User: The target is RecU, a Holliday junction resolvase from Bacillales, possibly just one domain of it. The binder is a nanobody.
Target sequence: MGFEEIITFSNERYDTLGLAVVNKRPTPVKVTKSAGNTVLEGFYESPSTVDYDGIIPGGRGIAFEAKSIAGDRFPLSNLKGHQFEYLLKCHKMGGIAFLLVEFRKQRETFLLPYTALRHYWAAYQQKKGSSIHISDFEIHAYLVPEKRVPVDYLGVVDKLWKASGS
Starting nanobody: QVQLVQSGGGLVQAGGSLRLSCAASVRFSSLLIMGWYRQAPGKQRELVADIIPKGYGYYADSGKGRFTISRDNAKNTVYLQMNRLKPEDTAVYYCHALVRRRGGEEAWGQGTQVTVSS

Backbone model:
């Protein structure tokens, strides 16, 4: 089962359990010819957001990009400029923004918060670095457990984004 | 407990420069992030700049291009070089660190006044 399939299953389970409504954004298609429910001709529109967004209880927004990596490094070129900008905007609005990265060799999935990602992105824009090594994920990111769902990222979200006491 | 000791600050004319320093009681390898916030009267505390152990800095828009954050690992000290200061930069500047953790720990410096006269 591929990483996107596991995320889809996890999101469906979250919806059933009332823990979040998170969907993958479809690739926008401008339909130019159809027959009933069948698209016969169309073209892809440029996306302006990340792959996944939704809401959690209390109405707080959540947005993330998900990537599966065969090697030891997450290439920053895997994250498009518009995807980074959407995460930035989500964060500025008080929302929950992160990367979800599977390292297939290690069989580990990490949640990297936007507030850590932005340092690597800034360095990338300055040509100081082009990737994030898994050892940096071990420092700045959080292991996503297999618990309620195969990719239980909400368990990490609850720890990191819950309001602390007054 | 992580302790942060600030130095620097004071009064400077617009267009001038100041350098803030913050020494930590632990090595940077014990930290997730270290940096600077500021608070002007009647405003909320806001991020100015911070740096991760790898040496990558992030800058808020208010100081981007004028401020540089750096570190000295031998002294466990982070520096904020503030150039081309404006009256709008007048605030109390606080050093901040987030400790590598289970359960998490934030540390704050005592604050230093920066005043930029026109």
Where does the nanobody sit, and what holds it there?

Expert: RecU cuts the four-way DNA junctions that form during recombination. The modelled site joins two helical stretches, one around R118, H119 and Y120, the other around D136, I139 and H140, with a loop at A141 and Y142 and the segment K159 to W161 close by. It mixes histidines, aromatic and greasy patches, and charges of both signs.

In the starting nanobody, CDR1 places L32 on target I139 and I33 on H119. CDR2 does most of the work: D50 hydrogen-bonds to H119, I52 rests on H119, Y120 and H140, K54 pairs with D136 and lies on Y120, Y56 covers H119, Y120 and A123, and Y58 covers R118 and H119. In CDR3, R100 leans on I139. Residue numbers simply count along each chain, not by an antibody scheme.

All the structures and binding effects here come from a structure prediction model, not from laboratory tests, so whether any of these designs really binds is unknown.

User: The first candidate carries L32→H, I52→L and G103→L. L32 and I52 have the contacts you describe, while G103 has no lasting contact with the target. What happens?

Expert: Predicted binding is unchanged, so the starting design remains the incumbent. The nanobody shifts on the surface. H32 now rests on H140 and bonds to its backbone, L52 adds A116 to its old contacts, and L103 reaches Y142 and L160. Against that, K54 leaves Y120, and I33 and Y56 leave H119. Probably the gains and losses roughly cancel.

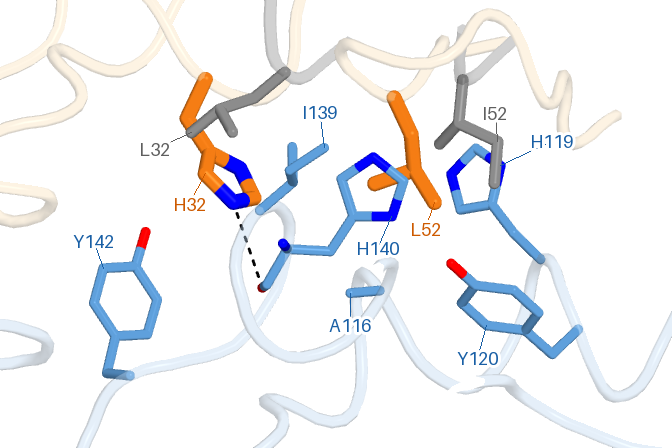
Swaps I52→L and L32→H, old side chains gray and new ones orange, near target residues A116, H119, Y120, I139, H140 and Y142 in blue. These views use one predicted model apiece and draw its polar contacts as dashes; the text follows the consensus of the predictions, so the two can differ.

User: Next, keep I52→L and G103→L, leave L32 alone, and add K54→R. K54 starts out paired with D136 and lying on Y120. Does that do any better?

Expert: Yes, predicted binding is improved, and all three swaps carry forward into the new incumbent. R54 keeps the salt bridge to D136, lies on I139 and bonds through its own backbone to H140. L52 touches A116, H119 and H140. L103 settles among P113, Y142, L160 and W161, with a backbone-to-backbone bond to L160. A greasy side chain likely suits that last pocket better than a bare glycine, though the trio's gain can't be divided among its members.

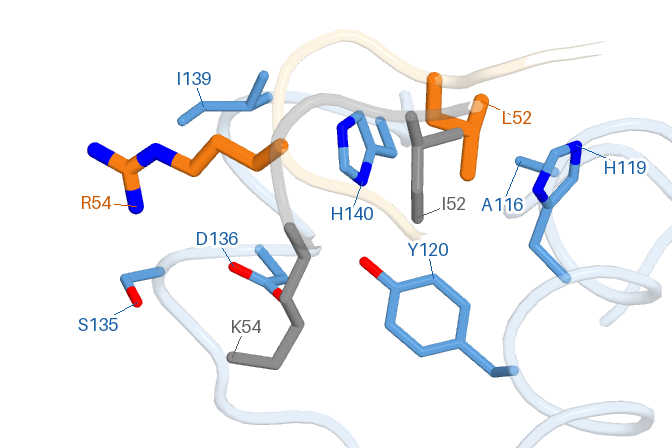
Swaps I52→L and K54→R beside target residues A116, H119, Y120, S135, D136, I139 and H140.

User: What about L52→Y, R100→T and R102→N together? L52 lies on A116, H119 and H140. The R100 side chain bonds to the backbone of I139, its own backbone bonds to Y142, and it rests on Y142 too. R102 only grazes K159, L160 and K162.

Expert: Predicted binding is sharply reduced, and the incumbent stays. The model no longer settles on a dependable placement, so there are no new contacts to read. One plausible factor is that threonine is too short to replace arginine's reach at 100, but the tyrosine at 52 could matter as much.

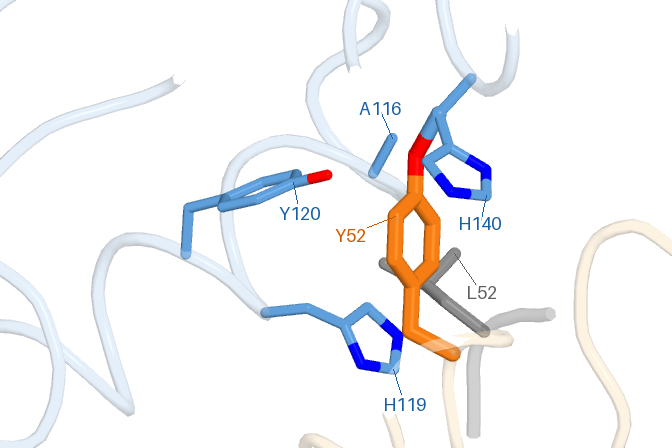
Swap L52→Y near target residues A116, H119, Y120 and H140.

User: Now L32→H returns, this time on the improved incumbent, with M34→I and R102→S. L32 rests on H140, M34 touches nothing on the target, and R102 grazes K159, L160 and K162.

Expert: Here predicted binding is improved, and the three swaps join the incumbent. H32 now lies on P113 and hydrogen-bonds to T115. I34 still has no target contact, and S102 merely brushes K159 and L160. The polar histidine finding a partner in T115 is the clearest visible change, so it may contribute, but no candidate isolates it.

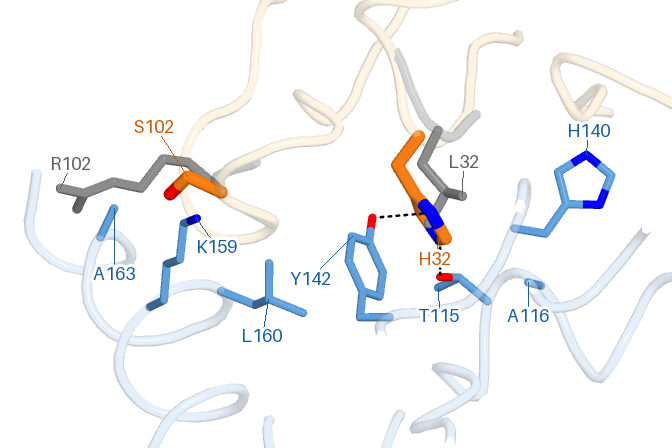
Swaps L32→H and R102→S near target residues T115, A116, H140, Y142, K159, L160 and A163.

User: Consider D50→G, L52→G and G104→A. D50 forms a salt bridge with R118 and a hydrogen bond with H119, L52 lies on A116, H119 and H140, and G104 shares a backbone-to-backbone bond with L160.

Expert: Predicted binding is greatly reduced, leaving the incumbent in place. No trustworthy pose emerges. Two glycines remove both the negative charge facing R118 and the greasy contact at 52, which probably accounts for much of the loss. The part played by G104→A stays unknown.

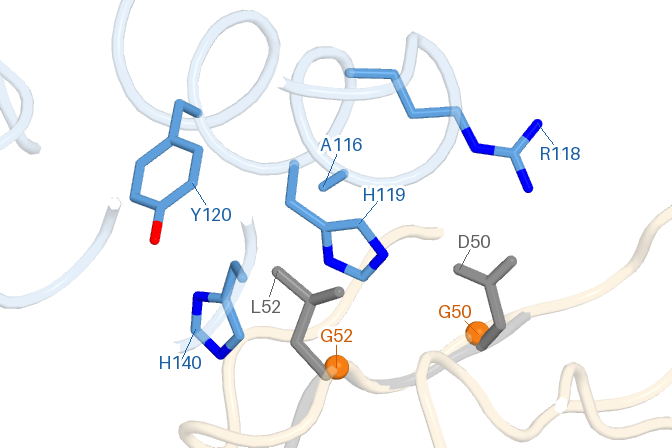
Swaps L52→G and D50→G, laid onto the earlier design's pose, near target residues A116, R118, H119, Y120 and H140.

User: And L52→P with S102→A? L52 has the same three contacts, and S102 just brushes K159 and L160.

Expert: Predicted binding is again much reduced, so neither swap is kept. This time the model does place the binder. P52 still lies on H119 and H140 but loses A116, while A102 barely meets L160. Nearby, P53 leaves H140 and Y56 drops its backbone bond to H119, although H32 gains A116 and D50 adds a backbone bond to H119. Proline's rigidity may disturb this loop, but the contacts alone don't fully explain so large a drop.

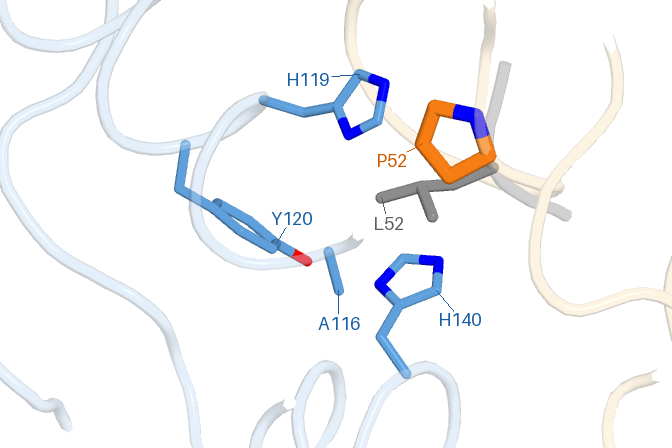
Swap L52→P near target residues A116, H119, Y120 and H140.

User: Try H32→F, L52→I and Y58→G. H32 lies on P113 and bonds to T115, L52 is as before, and Y58 covers R118, H119 and A122.

Expert: Predicted binding is far lower, and the incumbent is untouched. The pose is no longer dependable. Glycine at 58 takes away a whole aromatic side chain, a likely contributor. Phenylalanine at 32 also can't hydrogen-bond to T115 through its side chain, so the blame can't be pinned on one swap.

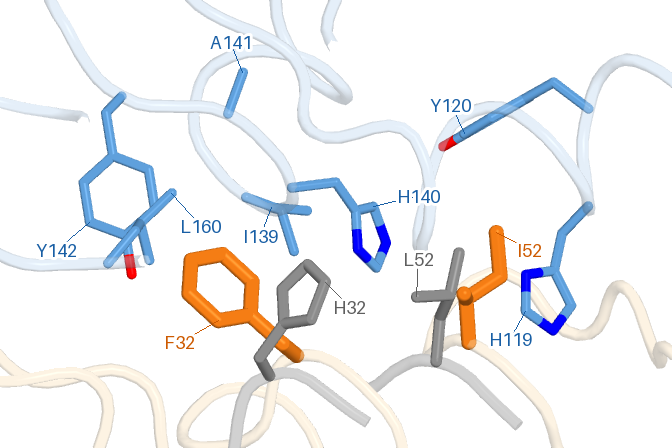
Swaps H32→F and L52→I near target residues H119, Y120, I139, H140, A141, Y142 and L160.

User: How about D50→A, Y56→F and E105→V? D50 holds R118 and H119, Y56 bonds to H119 through its backbone, and E105 has no lasting target contact.

Expert: Predicted binding is severely reduced, so the incumbent stands. Once more the placement is unreliable. Alanine has no charge to pair with R118, which is the likeliest weak point. Since Y56 and E105 change at the same time, that remains an inference.

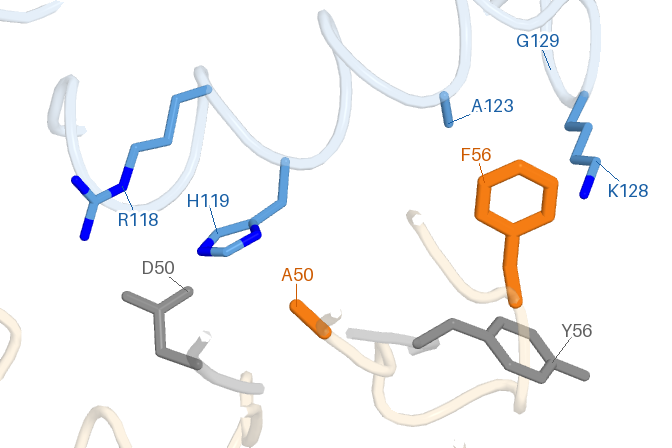
Swaps Y56→F and D50→A near target residues R118, H119, A123, K128 and G129.

User: Then I33→F and S102→E. I33 lies on H119, and S102 brushes K159 and L160.

Expert: Predicted binding is reduced by a wide margin, and both swaps are dropped. F33 only skims T115, and E102 has no lasting contact. In CDR3, L103 loses P113 and its backbone bond to L160, and R100 trades its backbone bond to Y142 for a side-chain bond to the backbone of E138. Phenylalanine may simply be too bulky at 33, though E102 changes alongside it.

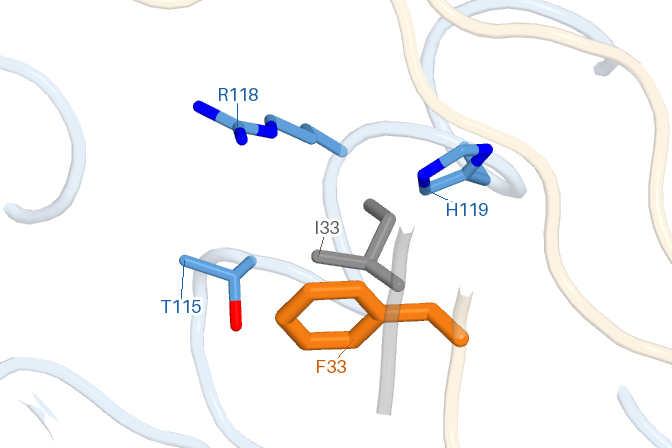
Swap I33→F near target residues T115, R118 and H119.

User: Same position, different residue: I33→L, with Y56→D. I33 lies on H119, and Y56 gives H119 a backbone bond.

Expert: With this pair, predicted binding is improved, and both swaps enter the incumbent. L33 now rests on T115, while D56 barely meets H119. The listed contacts don't explain the gain, since one of them is actually weakened. What can be said is that 33 accepts another greasy side chain of similar size, and that Y56 isn't essential in this setting.

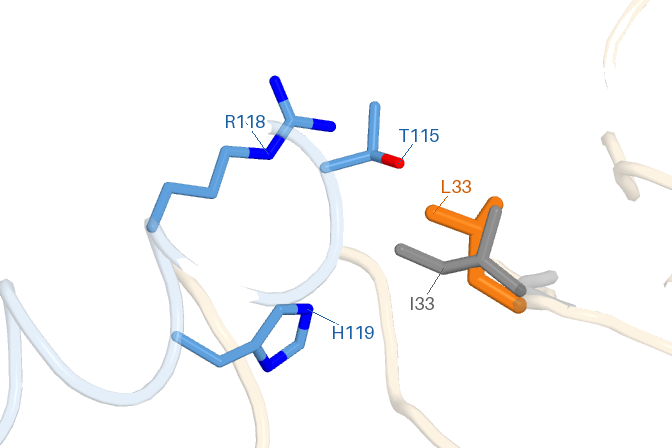
Swap I33→L near target residues T115, R118 and H119.

User: What if R54→A and Y58→K come together? R54 bonds to S135, pairs with D136, lies on I139 and gives H140 a backbone bond. Y58 covers R118, H119 and A122.

Expert: Predicted binding is drastically reduced, with no confident placement, and the incumbent stays. Alanine cannot pair with D136, and lysine brings a positive charge close to R118. Either mismatch could hurt, and this candidate doesn't separate them.

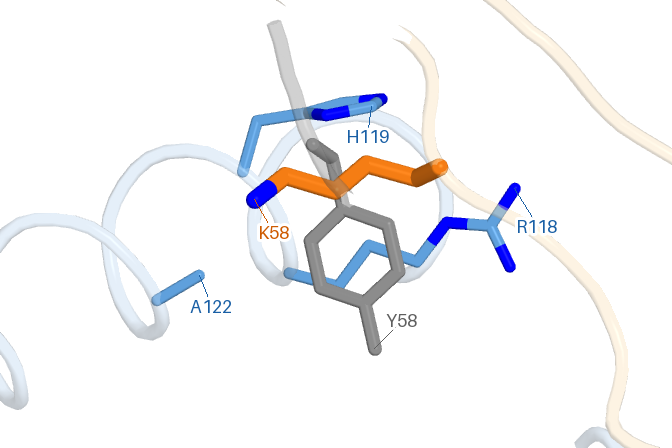
Swap Y58→K near target residues R118, H119 and A122.

User: Next is P53→R, R100→K and L103→G. P53 rests on H140. The R100 side chain bonds to the backbones of I139 and A141, while its own backbone bonds to Y142, which it also lies on. L103 sits among P113, L160 and W161 and shares a backbone bond with L160.

Expert: Predicted binding is reduced, plainly but not drastically, and the incumbent holds. R53 moves onto I139. K100 keeps I139's backbone and Y142's surface but loses the other two bonds. G103 keeps only a backbone-to-backbone bond, now with K159. Losing leucine's greasy contact is a likely part of the cost.

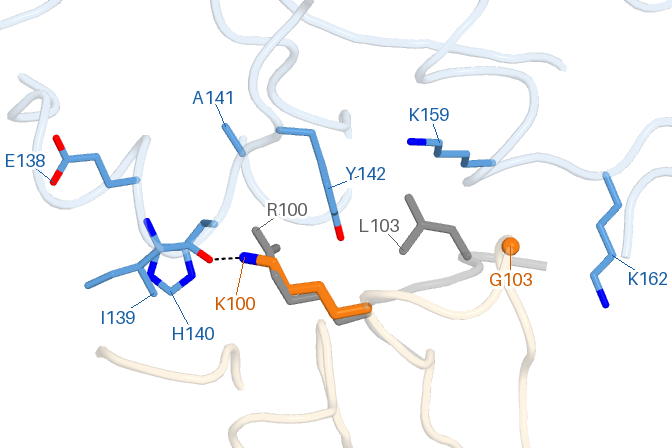
Swaps R100→K and L103→G near target residues E138, I139, H140, A141, Y142, K159 and K162.

User: Does R100→K fare differently when its only partner is S102→N? R100 has the contacts just described, and S102 brushes K159 and L160.

Expert: Predicted binding is unchanged, so the incumbent is retained. K100 keeps its side-chain bond to the backbone of I139, its own backbone bond to Y142 and its contact with Y142's surface, losing only A141. N102 rests on K162. Lysine, also long and positive, seems an adequate stand-in here, which hints that the previous loss owed more to P53→R, L103→G or both.

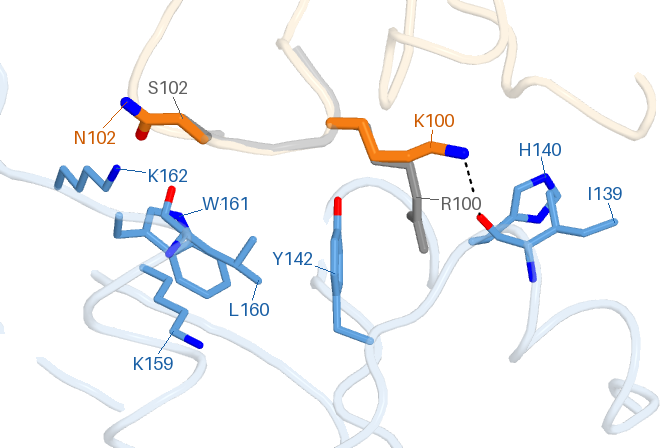
Swaps R100→K and S102→N near target residues I139, H140, Y142, K159, L160, W161 and K162.

User: Now D50→T, Y58→T and S102→W. D50 holds R118 and H119, Y58 covers R118, H119 and A122, and S102 brushes K159 and L160.

Expert: Predicted binding is very much reduced. The pose is not dependable, and nothing carries forward. Threonine at 50 is polar but uncharged, so it cannot form a salt bridge with R118. That probably matters, alongside the lost tyrosine and the bulky new tryptophan.

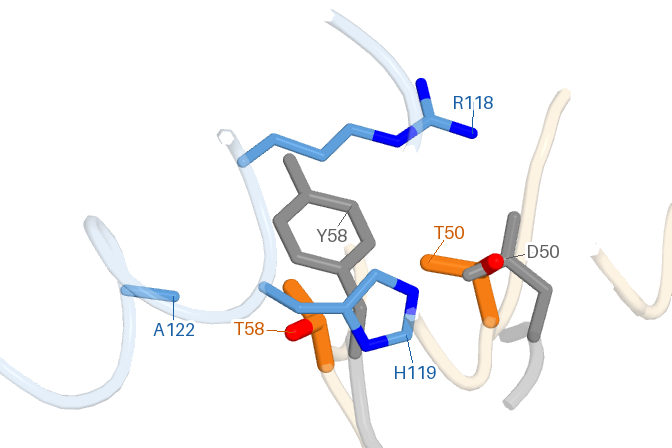
Swaps Y58→T and D50→T, laid onto the earlier design's pose, near target residues R118, H119 and A122.

User: And L33→T, Y58→H, R100→Q? L33 rests on T115, while Y58 and R100 have their usual contacts.

Expert: Predicted binding is reduced, and the incumbent remains. T33 barely meets T115, H58 keeps R118 and H119 but loses A122, and Q100 retains only its backbone bond to Y142. L98 picks up T115. Three contacts thin out at once, and the shorter, uncharged glutamine may explain the loss at 100.

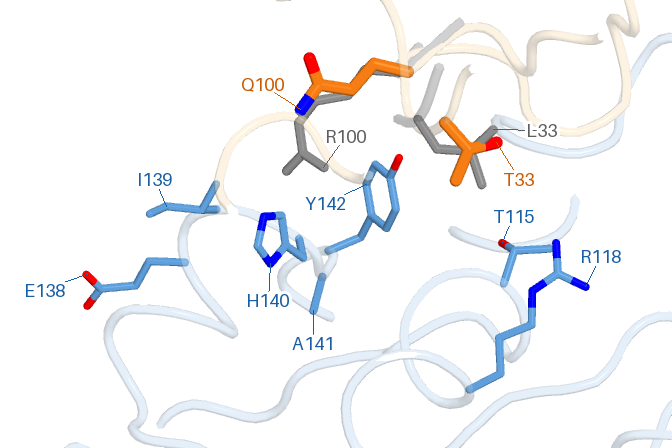
Swaps R100→Q and L33→T near target residues T115, R118, E138, I139, H140, A141 and Y142.

User: Suppose R54→Y is paired with Y58→T. R54 has its four partners, S135, D136, I139 and H140, and Y58 its three.

Expert: Predicted binding is reduced, so both swaps are set aside. Y54 holds only I139, T58 only H119, and P53 lets go of H140. Tyrosine can cover a greasy surface but carries no positive charge for D136, a probable cost.

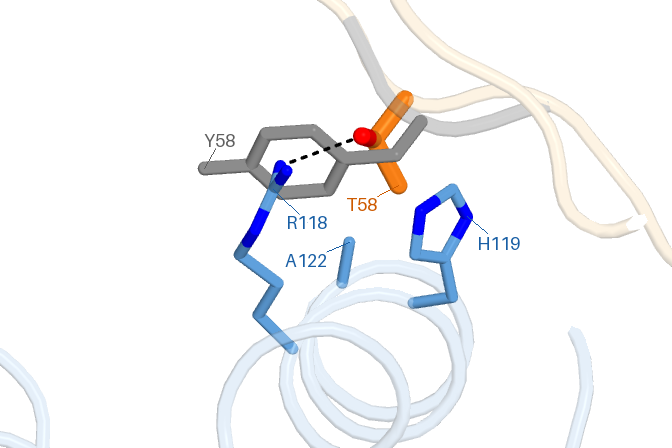
Swap Y58→T near target residues R118, H119 and A122.

User: What of D50→P, Y58→H and R101→G? D50 and Y58 are in their usual places, and R101 only skims K159 and L160.

Expert: Predicted binding is heavily reduced, and the incumbent is kept. The model finds no dependable pose. Proline, like the other replacements at 50, removes the negative charge, the likeliest problem, but the swaps at 58 and 101 aren't separated from it.

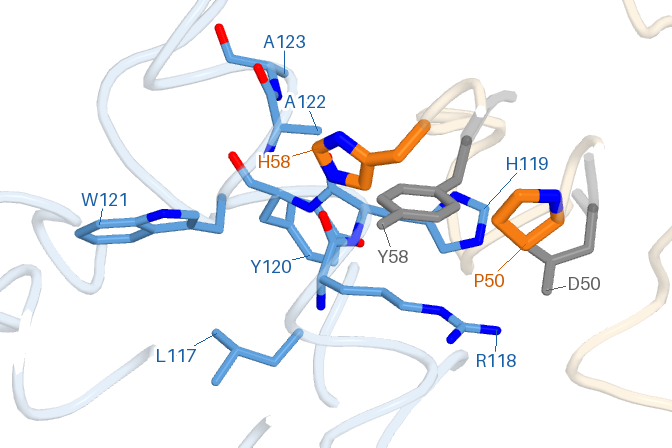
Swaps Y58→H and D50→P, laid onto the earlier design's pose, near target residues L117, R118, H119, Y120, W121, A122 and A123.

User: Finally, D50→Y, R54→K and Y58→S, with all three old residues holding the contacts already described.

Expert: Predicted binding is profoundly reduced, and the pose is lost. Lysine keeps the positive charge at 54, so the loss of D50's charge and Y58's large aromatic ring are the likelier causes, though the three swaps come as a package.

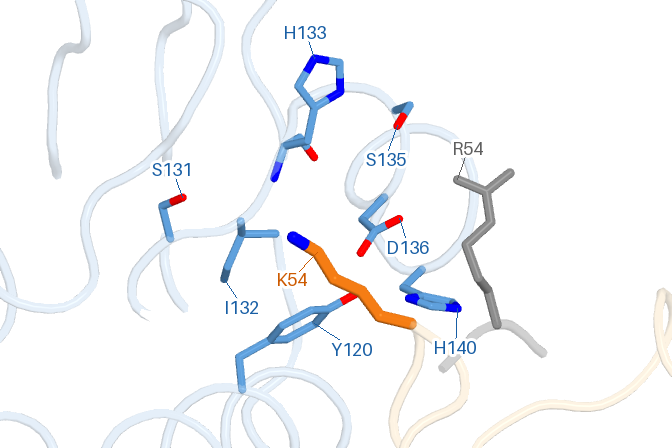
Swap R54→K, laid onto the earlier design's pose, near target residues Y120, S131, I132, H133, S135, D136 and H140.

User: So which design is the overall best, and how does it compare with the start?

Expert: It is the incumbent set by I33→L with Y56→D. Relative to the start it carries L32→H, I33→L, M34→I, I52→L, K54→R, Y56→D, R102→S and G103→L, and its predicted binding is far better.
Final nanobody: QVQLVQSGGGLVQAGGSLRLSCAASVRFSSLHLIGWYRQAPGKQRELVADILPRGDGYYADSGKGRFTISRDNAKNTVYLQMNRLKPEDTAVYYCHALVRRSLGEEAWGQGTQVTVSS

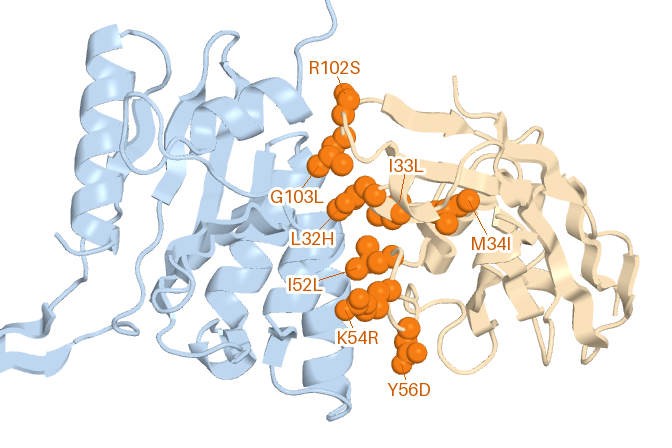
The whole final complex, target in pale blue and binder in pale orange, with the side chains that differ from the start as orange spheres.

User: What does this target want from a binder, then?

Expert: The predictions favor a CDR2 that matches the target's charges. Keep an acid at 50 to face R118 and H119: glycine, alanine, threonine, proline and tyrosine all coincide with large losses, though never as lone swaps. Keep a large aromatic at 58 over R118, H119 and A122, since every replacement there also accompanies a loss. At 54, a long positive side chain suits D136, and arginine is the favored form. At 52, leucine fits A116, H119 and H140, while tyrosine, glycine, proline and a return to isoleucine all appear in failing combinations.

In CDR1, histidine at 32 can reach P113 and T115, and 33 favors a mid-sized greasy residue over phenylalanine or threonine. In CDR3, 100 wants a long positive side chain, with lysine a tolerable substitute for arginine, and 103 favors leucine against P113, L160 and W161.

Positions 56 and 102 are less settled. Aspartate at 56 appears in a gain and phenylalanine in a loss, while serine and asparagine at 102 can both be accommodated. Above all, avoid stripping charge from 50 or bulk from 58. Because nearly every lesson comes from combined swaps, each is best read as a lean in the predictions, not a proven rule.